# Reading a minibinder interface on a cubilin CUB domain

This site on a CUB domain of human cubilin poses a problem of mixed chemistry. It is built largely from loops, where aromatic rings and a proline lie among charged side chains and exposed backbone. A binder has to cover the nonpolar patches while giving partners to the polar groups it buries.

Target sequence: CGSNFTGPSGYIISPNYPKQYDNNMNCTYVIEANPLSVVLLTFVSFHLEARSAVTGSCVNDGVHIIRGYSVMSTPFATVCGDEMPAPLTIAGPVLLNFYSNEQITDFGFKFSYRII

Starting design, a helical minibinder of 88 residues: GRLLSEALQREFYRRGARLFERLEDSLPSQEEYEALSEEERARYDRNYERLLRAAKRLMRRLRERRASPARVRRVAERFVEYAARQLQ

Co-folded model of the target and the binder:
């Protein structure tokens, strides 16, 4: 699952949106952008399994937000839970990696992006 | 007030799950959602997000107050009816 986005703006939705996503997902979404441009990422809806109570990390379900094209790069940010994240500004191309573990799903997400 | 037994706590979980299941049944499929106009999707998103957060807050409060199974059922049924009207 996942997709590449080449327009100056667009929306990115989780699998099955607006219904709940599935377990064991690993989806990659790429916002193609000139490295000299900036991507404004805003969150229209955001409901994922919460952070670990022990570590505070998004170890269950989450979205890695990565500058560049490689899922292996260190994330700029990682988000999960169901509190709406603040908008982000990220230079260049942006890769979003959504993952879910084998338990507990939620209603997923809708992101809005705009290249500014 | 009354003490909640394990049986009542399990019933609370089942009724809460039924609320979200019924709410989910009233939602469009992804295909139906993507077929809407941009303006229609925007209106839907605002109502959907508001209603989903309201449902989560409602269930959390009922759990914290250890509401009876009968009360949870009544409240959930009323909320689903309300939500269905709002999402049309």

Structures and outcomes here are computed rather than measured, and each change in binding reflects how a structure prediction model rates that variant's interface. Each variant is made from, and compared with, the best design so far, called the working design.

## F20L

Q: What happens when binder Phe20, in helix 1, becomes leucine?

A: The variant ranks about the same, so the starting design stays. Leucine rests against target Phe107 just as phenylalanine does, suggesting that this contact does not require an aromatic ring.

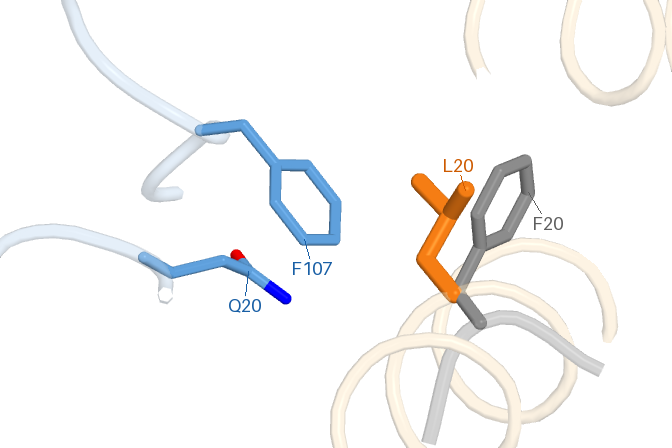
F20L near target Gln20 and Phe107, with the old side chain gray, the new one orange and target residues blue. Dashes in these pictures mark polar contacts in a single prediction; only those that persist from model to model count as bonds in the text.

## F20R

Q: How does arginine fare at the same position?

A: The modelled interface improves, and this becomes the working design. Binder Arg20 keeps the contact with target Phe107, extends to Asp106, and hydrogen-bonds to Gln20 and the Thr105 backbone. Arginine plausibly suits this spot because its hydrocarbon stem can lie against a ring while its charged tip reaches polar groups.

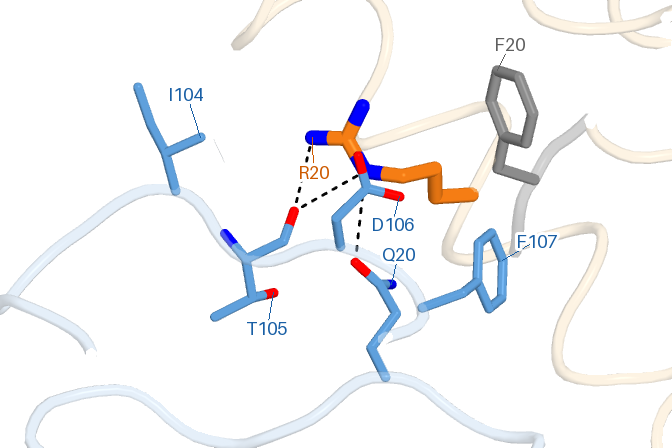
F20R with target Gln20, Thr105, Asp106 and Phe107.

## E21K + E24S

Q: What follows when two helix 1 glutamates become lysine and serine?

A: The pair is predicted to stabilize the complex, and both replacements are carried forward. Binder residue 21 only grazes target Gln20, before and after. Ser24 retains the glutamate's contacts with target Gln20 and Phe107, but trades packing on Lys19 for a hydrogen bond from its own backbone. Binder Leu27 also forms a backbone bond to Lys19 and regains contact with Pro18, while Arg20 lets go of Gln20. A smaller residue at 24 may let the target loop settle closer, though neither replacement is tested alone.

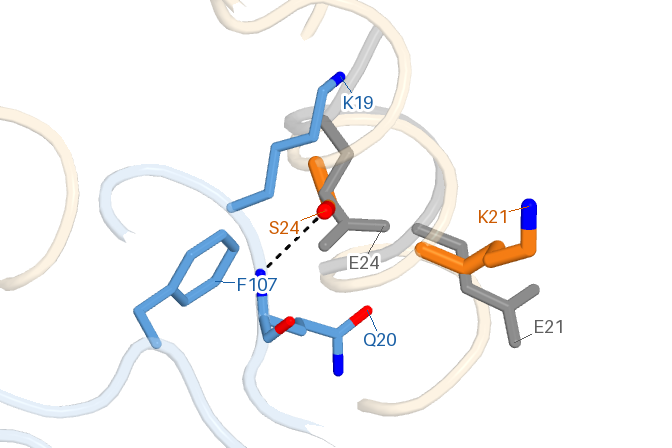
E21K + E24S with target Lys19, Gln20 and Phe107.

## L3Y

Q: What does tyrosine do in the loop at the binder's N-terminus?

A: The ranking is essentially unchanged, and Leu3 stays. Both side chains merely brush target Val54, so the larger ring seems to find little extra surface to cover.

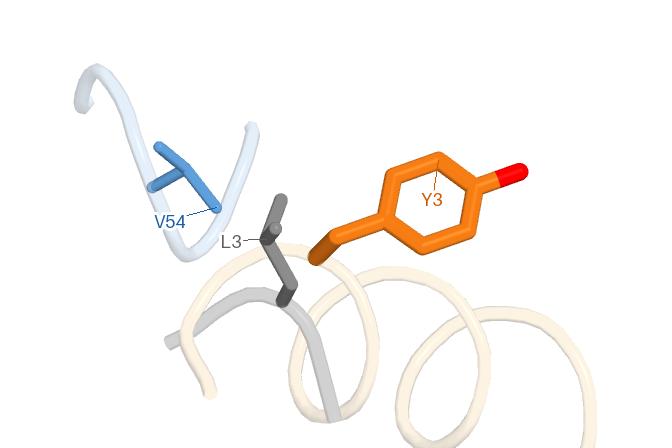
L3Y with target Val54.

## R20F + P28F

Q: How does the binder respond to phenylalanine at both 20 and 28?

A: The modelled interface deteriorates, and the variant is set aside. Binder Phe20 still meets target Phe107 but loses Asp106 and the bond to the Thr105 backbone. In the loop after helix 1, Pro28 sits against target Pro18, whereas Phe28 only skims Pro18 and Lys19. Undoing the earlier gain at 20 is a likely cause, though Phe28 may contribute.

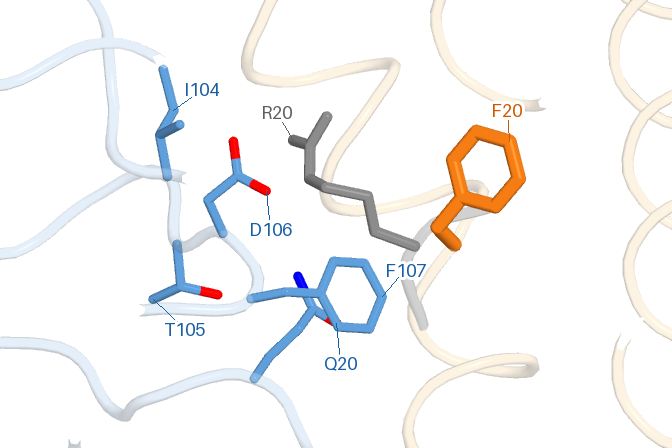
R20F with target Thr105, Asp106 and Phe107.

## L27W + Y48L

Q: What comes of enlarging loop residue 27 while shrinking residue 48 in helix 3?

A: This combination is expected to reduce affinity and is not kept. Binder Trp27 preserves the backbone bond to target Lys19 and the contact with Phe107, but no longer packs against Pro18 or Lys19. Leu48 still reaches target Tyr17 and Phe107, yet loses tyrosine's hold on Pro18, including a hydrogen bond to its backbone that a leucine side chain cannot make. Binder Tyr44 leaves Pro18 too, so uncovering this proline may explain the decline.

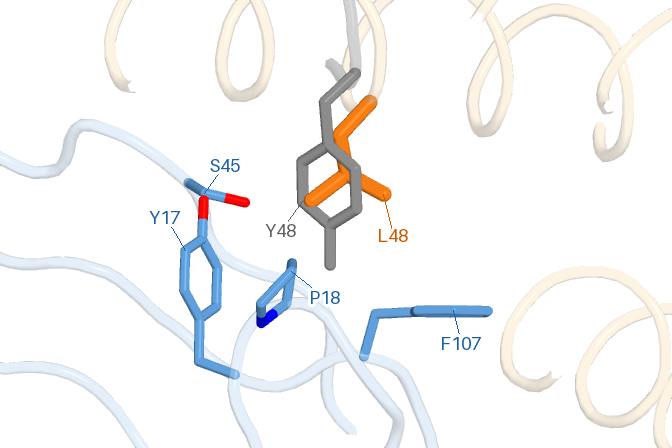
Y48L with target Tyr17, Pro18, Ser45 and Phe107.

## Q30E

Q: What is the effect of a negative charge at position 30 in helix 2?

A: The variant ranks level with the working design, which keeps Gln30. Glutamine lies against target Ile13, Asn16 and Tyr17 and hydrogen-bonds to the backbone of Ser14 and Tyr17. Glutamate stays against Ile13 and Asn16 and bonds to the Asn16 backbone instead. This loop apparently accepts more than one polar arrangement.

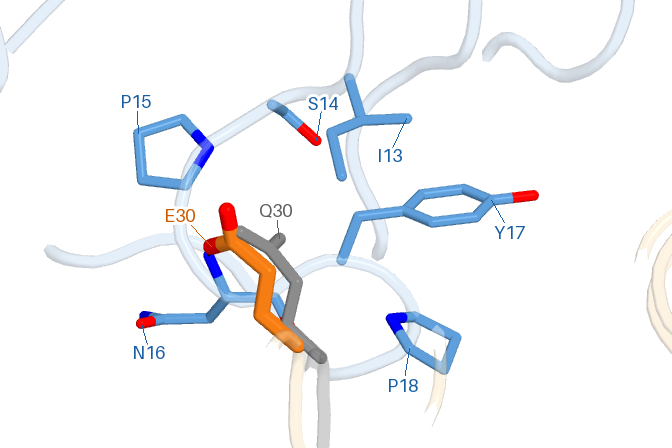
Q30E with target Ile13, Ser14, Asn16 and Tyr17.

## Y13M + K56I

Q: How do nonpolar replacements at 13 in helix 1 and 56 in helix 3 compare?

A: Predicted binding hardly moves, and neither is adopted. Binder Met13 keeps the contact with target Ile104 but gives up Glu49 and a hydrogen bond to Asp106. Ile56 still touches target Asp82, without lysine's salt bridges to Asp82 and Asp106 or its bond to His47. These polar links may be worth little, perhaps because water competes for them.

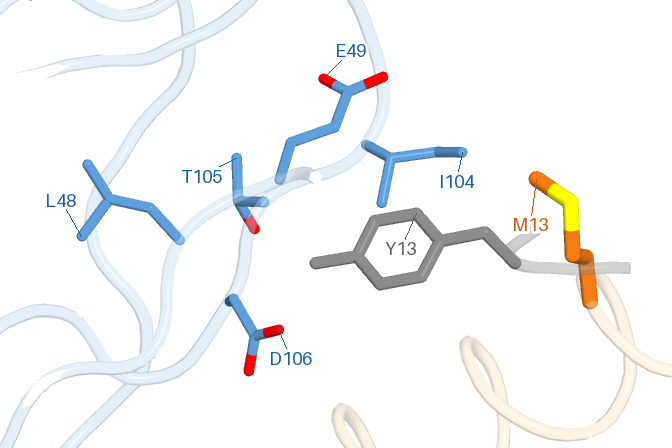
Y13M with target Glu49, Ile104 and Asp106.

## E6H + L27F

Q: What happens with histidine early in helix 1 and phenylalanine in the following loop?

A: The modelled interface is about as good as before, so the working design stands. Binder His6 loses glutamate's hydrogen bonds to target Ser52 and the Ala53 backbone, which suggests they are dispensable. Phe27 gives up packing on target Lys19 but keeps the backbone bond to it and still covers Pro18 and Phe107. Unlike Trp27, it preserves the proline contact.

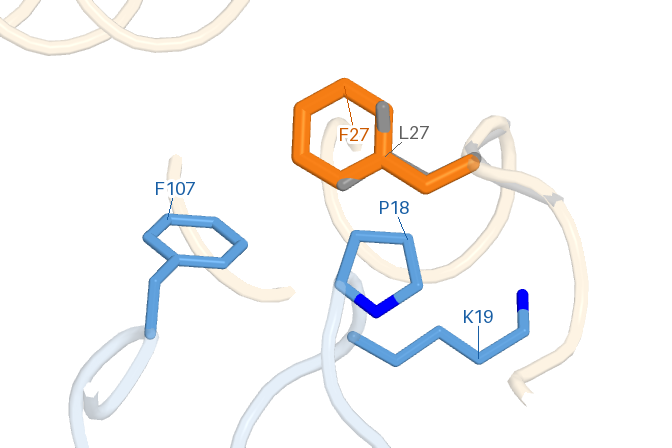
L27F with target Pro18, Lys19 and Phe107.

## Y13Q + E49Q

Q: What results from glutamine at both 13 and 49, the latter in helix 3?

A: The variant ranks far worse and is discarded. Binder Gln13 touches only target Ile104, much as Met13 does. Gln49 retains hydrogen bonds to target Ser45 and His47 and adds one to the Val44 backbone, but both it and binder Arg53 stop packing against His47. Removing the charge at 49 could weaken the hold on this histidine, although the contacts do not fully explain so large a drop, and the replacements are not separated.

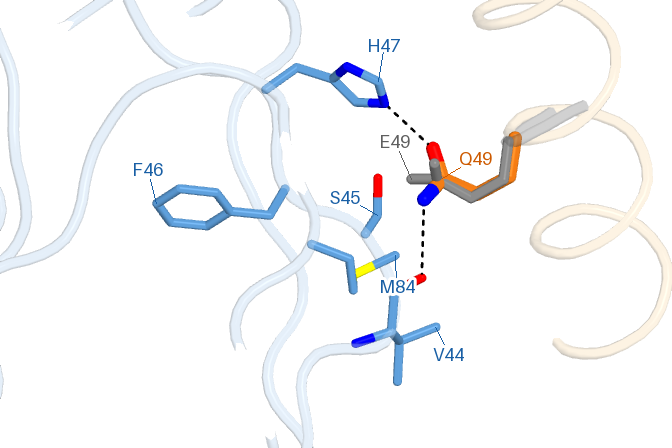
E49Q with target Val44, Ser45 and His47.

## Y13L + Y48R

Q: How does the design fare when these two tyrosines become leucine and arginine?

A: The change is expected to enhance affinity, and both replacements enter the working design. Binder Leu13 has no lasting contact with the target, and Glu6 loses its bonds to target Ser52 and Ala53. Arg48 gives up packing on target Phe107 but still lies against Tyr17 and Pro18 and bonds to the Pro18 backbone. It adds hydrogen bonds to Tyr17, Ser45 and the Phe107 backbone. Arginine's branched tip can donate to several oxygens at once, making this network an attractive explanation, though a contribution from Leu13 cannot be excluded.

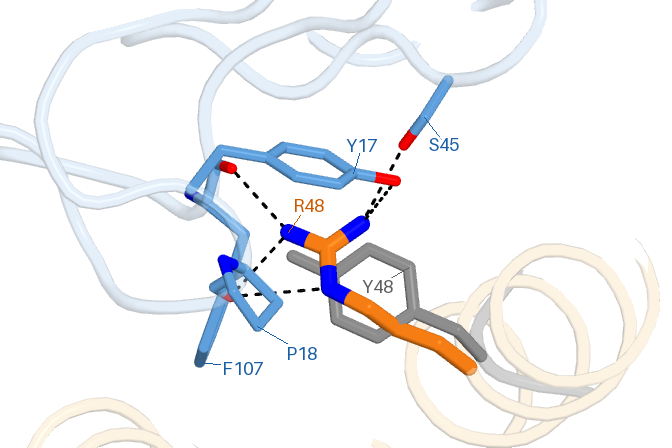
Y48R with target Tyr17, Pro18, Ser45 and Phe107.

## S24G + L52E

Q: What follows from glycine at 24 and glutamate at 52 in helix 3?

A: Together they are predicted to destabilize the complex severely, and both are rejected. Binder Gly24 keeps the backbone bond to target Lys19 but loses Gln20 and Phe107. Glu52 remains against target His47 while also leaving Phe107. Binder Arg20 and Arg48 lose their bonds to target Thr105 and Tyr17, respectively. Stripping cover from Phe107 and bringing a charge near it probably hurts, and glycine may also loosen the helix.

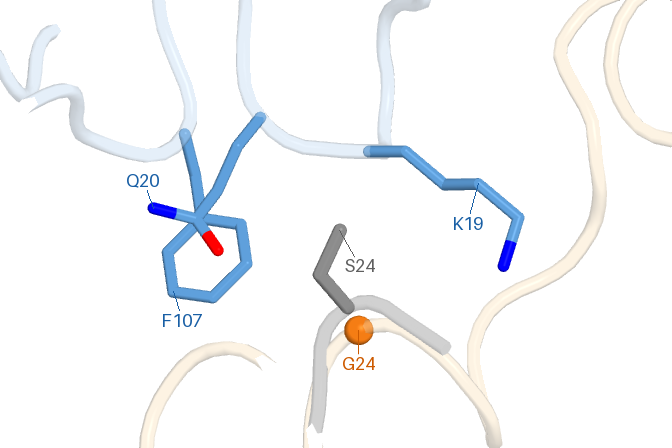
S24G with target Lys19, Gln20 and Phe107.

## G16E + L52I

Q: What about glutamate at 16 in helix 1, with isoleucine at 52?

A: The variant ranks neither higher nor lower to any real degree, and is not retained. Binder residue 16 makes no persistent target contact in either form. Ile52 spans target His47 and Phe107 as leucine does, consistent with this position needing nonpolar bulk more than an exact shape.

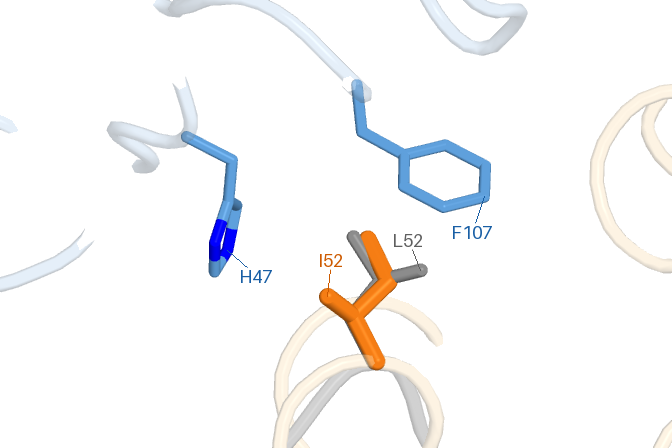
L52I with target His47 and Phe107.

## A17I

Q: What does a larger side chain do at position 17 in helix 1?

A: Expected affinity is much the same, so Ala17 remains. Alanine has no steady partner, and isoleucine only just reaches target Ile104, probably burying too little surface to matter.

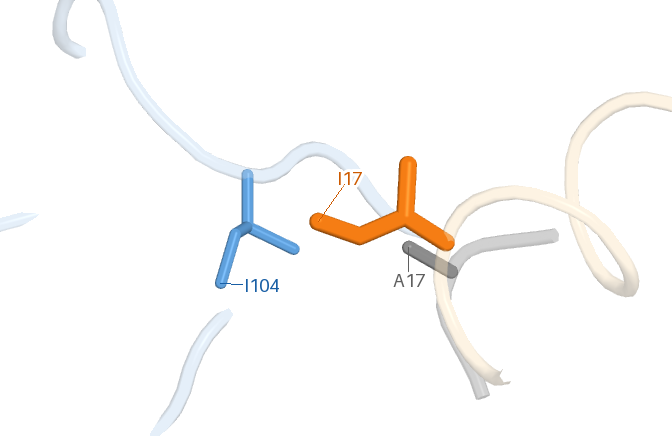
A17I with target Ile104.

## P28L + E34L

Q: How do leucines at loop position 28 and helix 2 position 34 perform?

A: The ranking holds steady, and the working design is unchanged. Binder Leu28 only grazes target Pro18 and Lys19, while residue 34 is at the fringe of target Ile13 either way. Loosening the contact made by Pro28 seems tolerable, which points toward position 20 as the main cause of the decline with R20F + P28F.

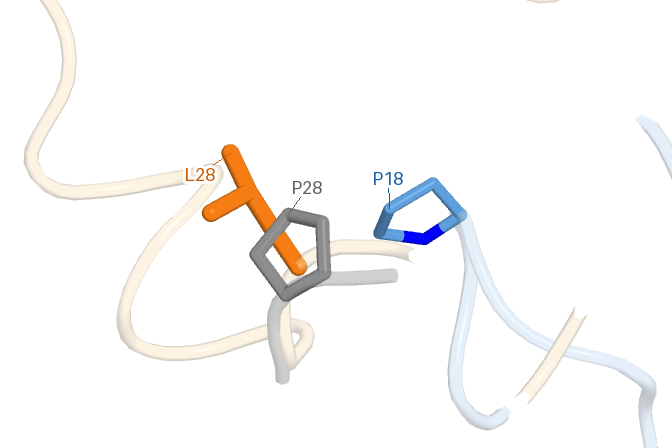
P28L with target Pro18.

## R20K

Q: How does lysine compare with arginine at 20?

A: The two rank about equally, and Arg20 is kept. Binder Lys20 loses contact with target Asp106 but still lies on Phe107 and bonds to the Thr105 backbone. A long stem ending in a positively charged donor appears to be the useful shared feature.

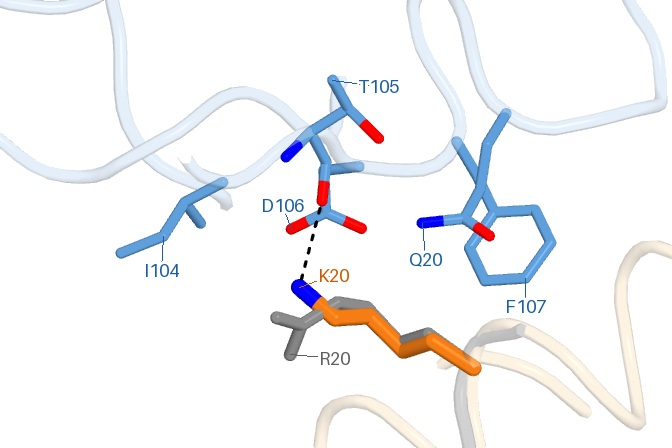
R20K with target Thr105, Asp106 and Phe107.

## R20S + Q30F

Q: What happens with serine at 20 and phenylalanine at 30?

A: The variant ranks lower and is not carried forward. Binder Ser20 touches target Phe107 but falls short of Thr105 and Asp106. Phe30 keeps only target Ile13, losing Asn16 and the backbone bonds to Ser14 and Tyr17. Both replacements remove hydrogen bonds to target backbone, and either could account for the loss.

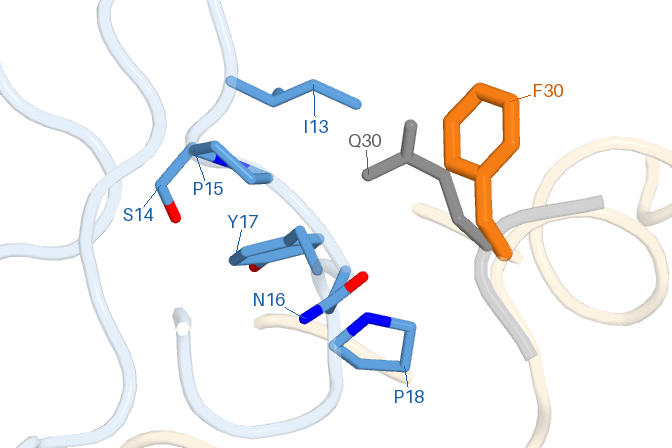
Q30F with target Ile13, Ser14, Asn16 and Tyr17.

## What this target wants from a binder

The best design overall carries Y13L + F20R + E21K + E24S + Y48R. It ranks far better than the start, and its interface is predicted with confidence.

Final sequence: GRLLSEALQREFLRRGARLRKRLSDSLPSQEEYEALSEEERARYDRNRERLLRAAKRLMRRLRERRASPARVRRVAERFVEYAARQLQ

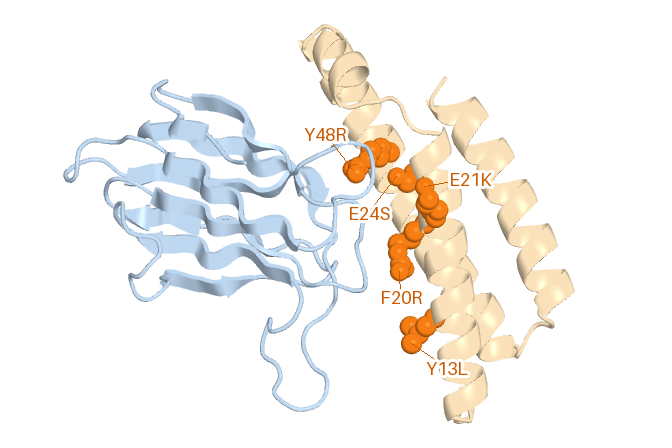
The final complex, with the target pale blue, the binder pale orange and side chains that differ from the start shown as orange spheres.

The predictions favor keeping target Pro18 and Phe107 covered. Binder Leu27 touches both, with Tyr33 and Tyr44 on Pro18 and Leu23 and Leu52 on Phe107. Phenylalanine appears acceptable at 27, as does isoleucine at 52.

Around these nonpolar contacts, they favor side chains that hydrogen-bond to the target's backbone: arginine or lysine at binder position 20, glutamine or glutamate at 30 and, on the evidence of paired replacements, serine at 24 and arginine at 48. Binder Glu49 is best left facing target Ser45 and His47. Binder Asp45 pairs with target Tyr17 and Lys110 in the model, but is never varied.

The predictions argue against nonpolar or short residues at 20. More tentatively, because each comes in a pair, they disfavor glycine at 24, tryptophan at 27, phenylalanine at 30, leucine at 48, glutamine at 49 and glutamate at 52. Extra nonpolar surface at peripheral positions such as 3, 17 and 34 brings no predicted benefit.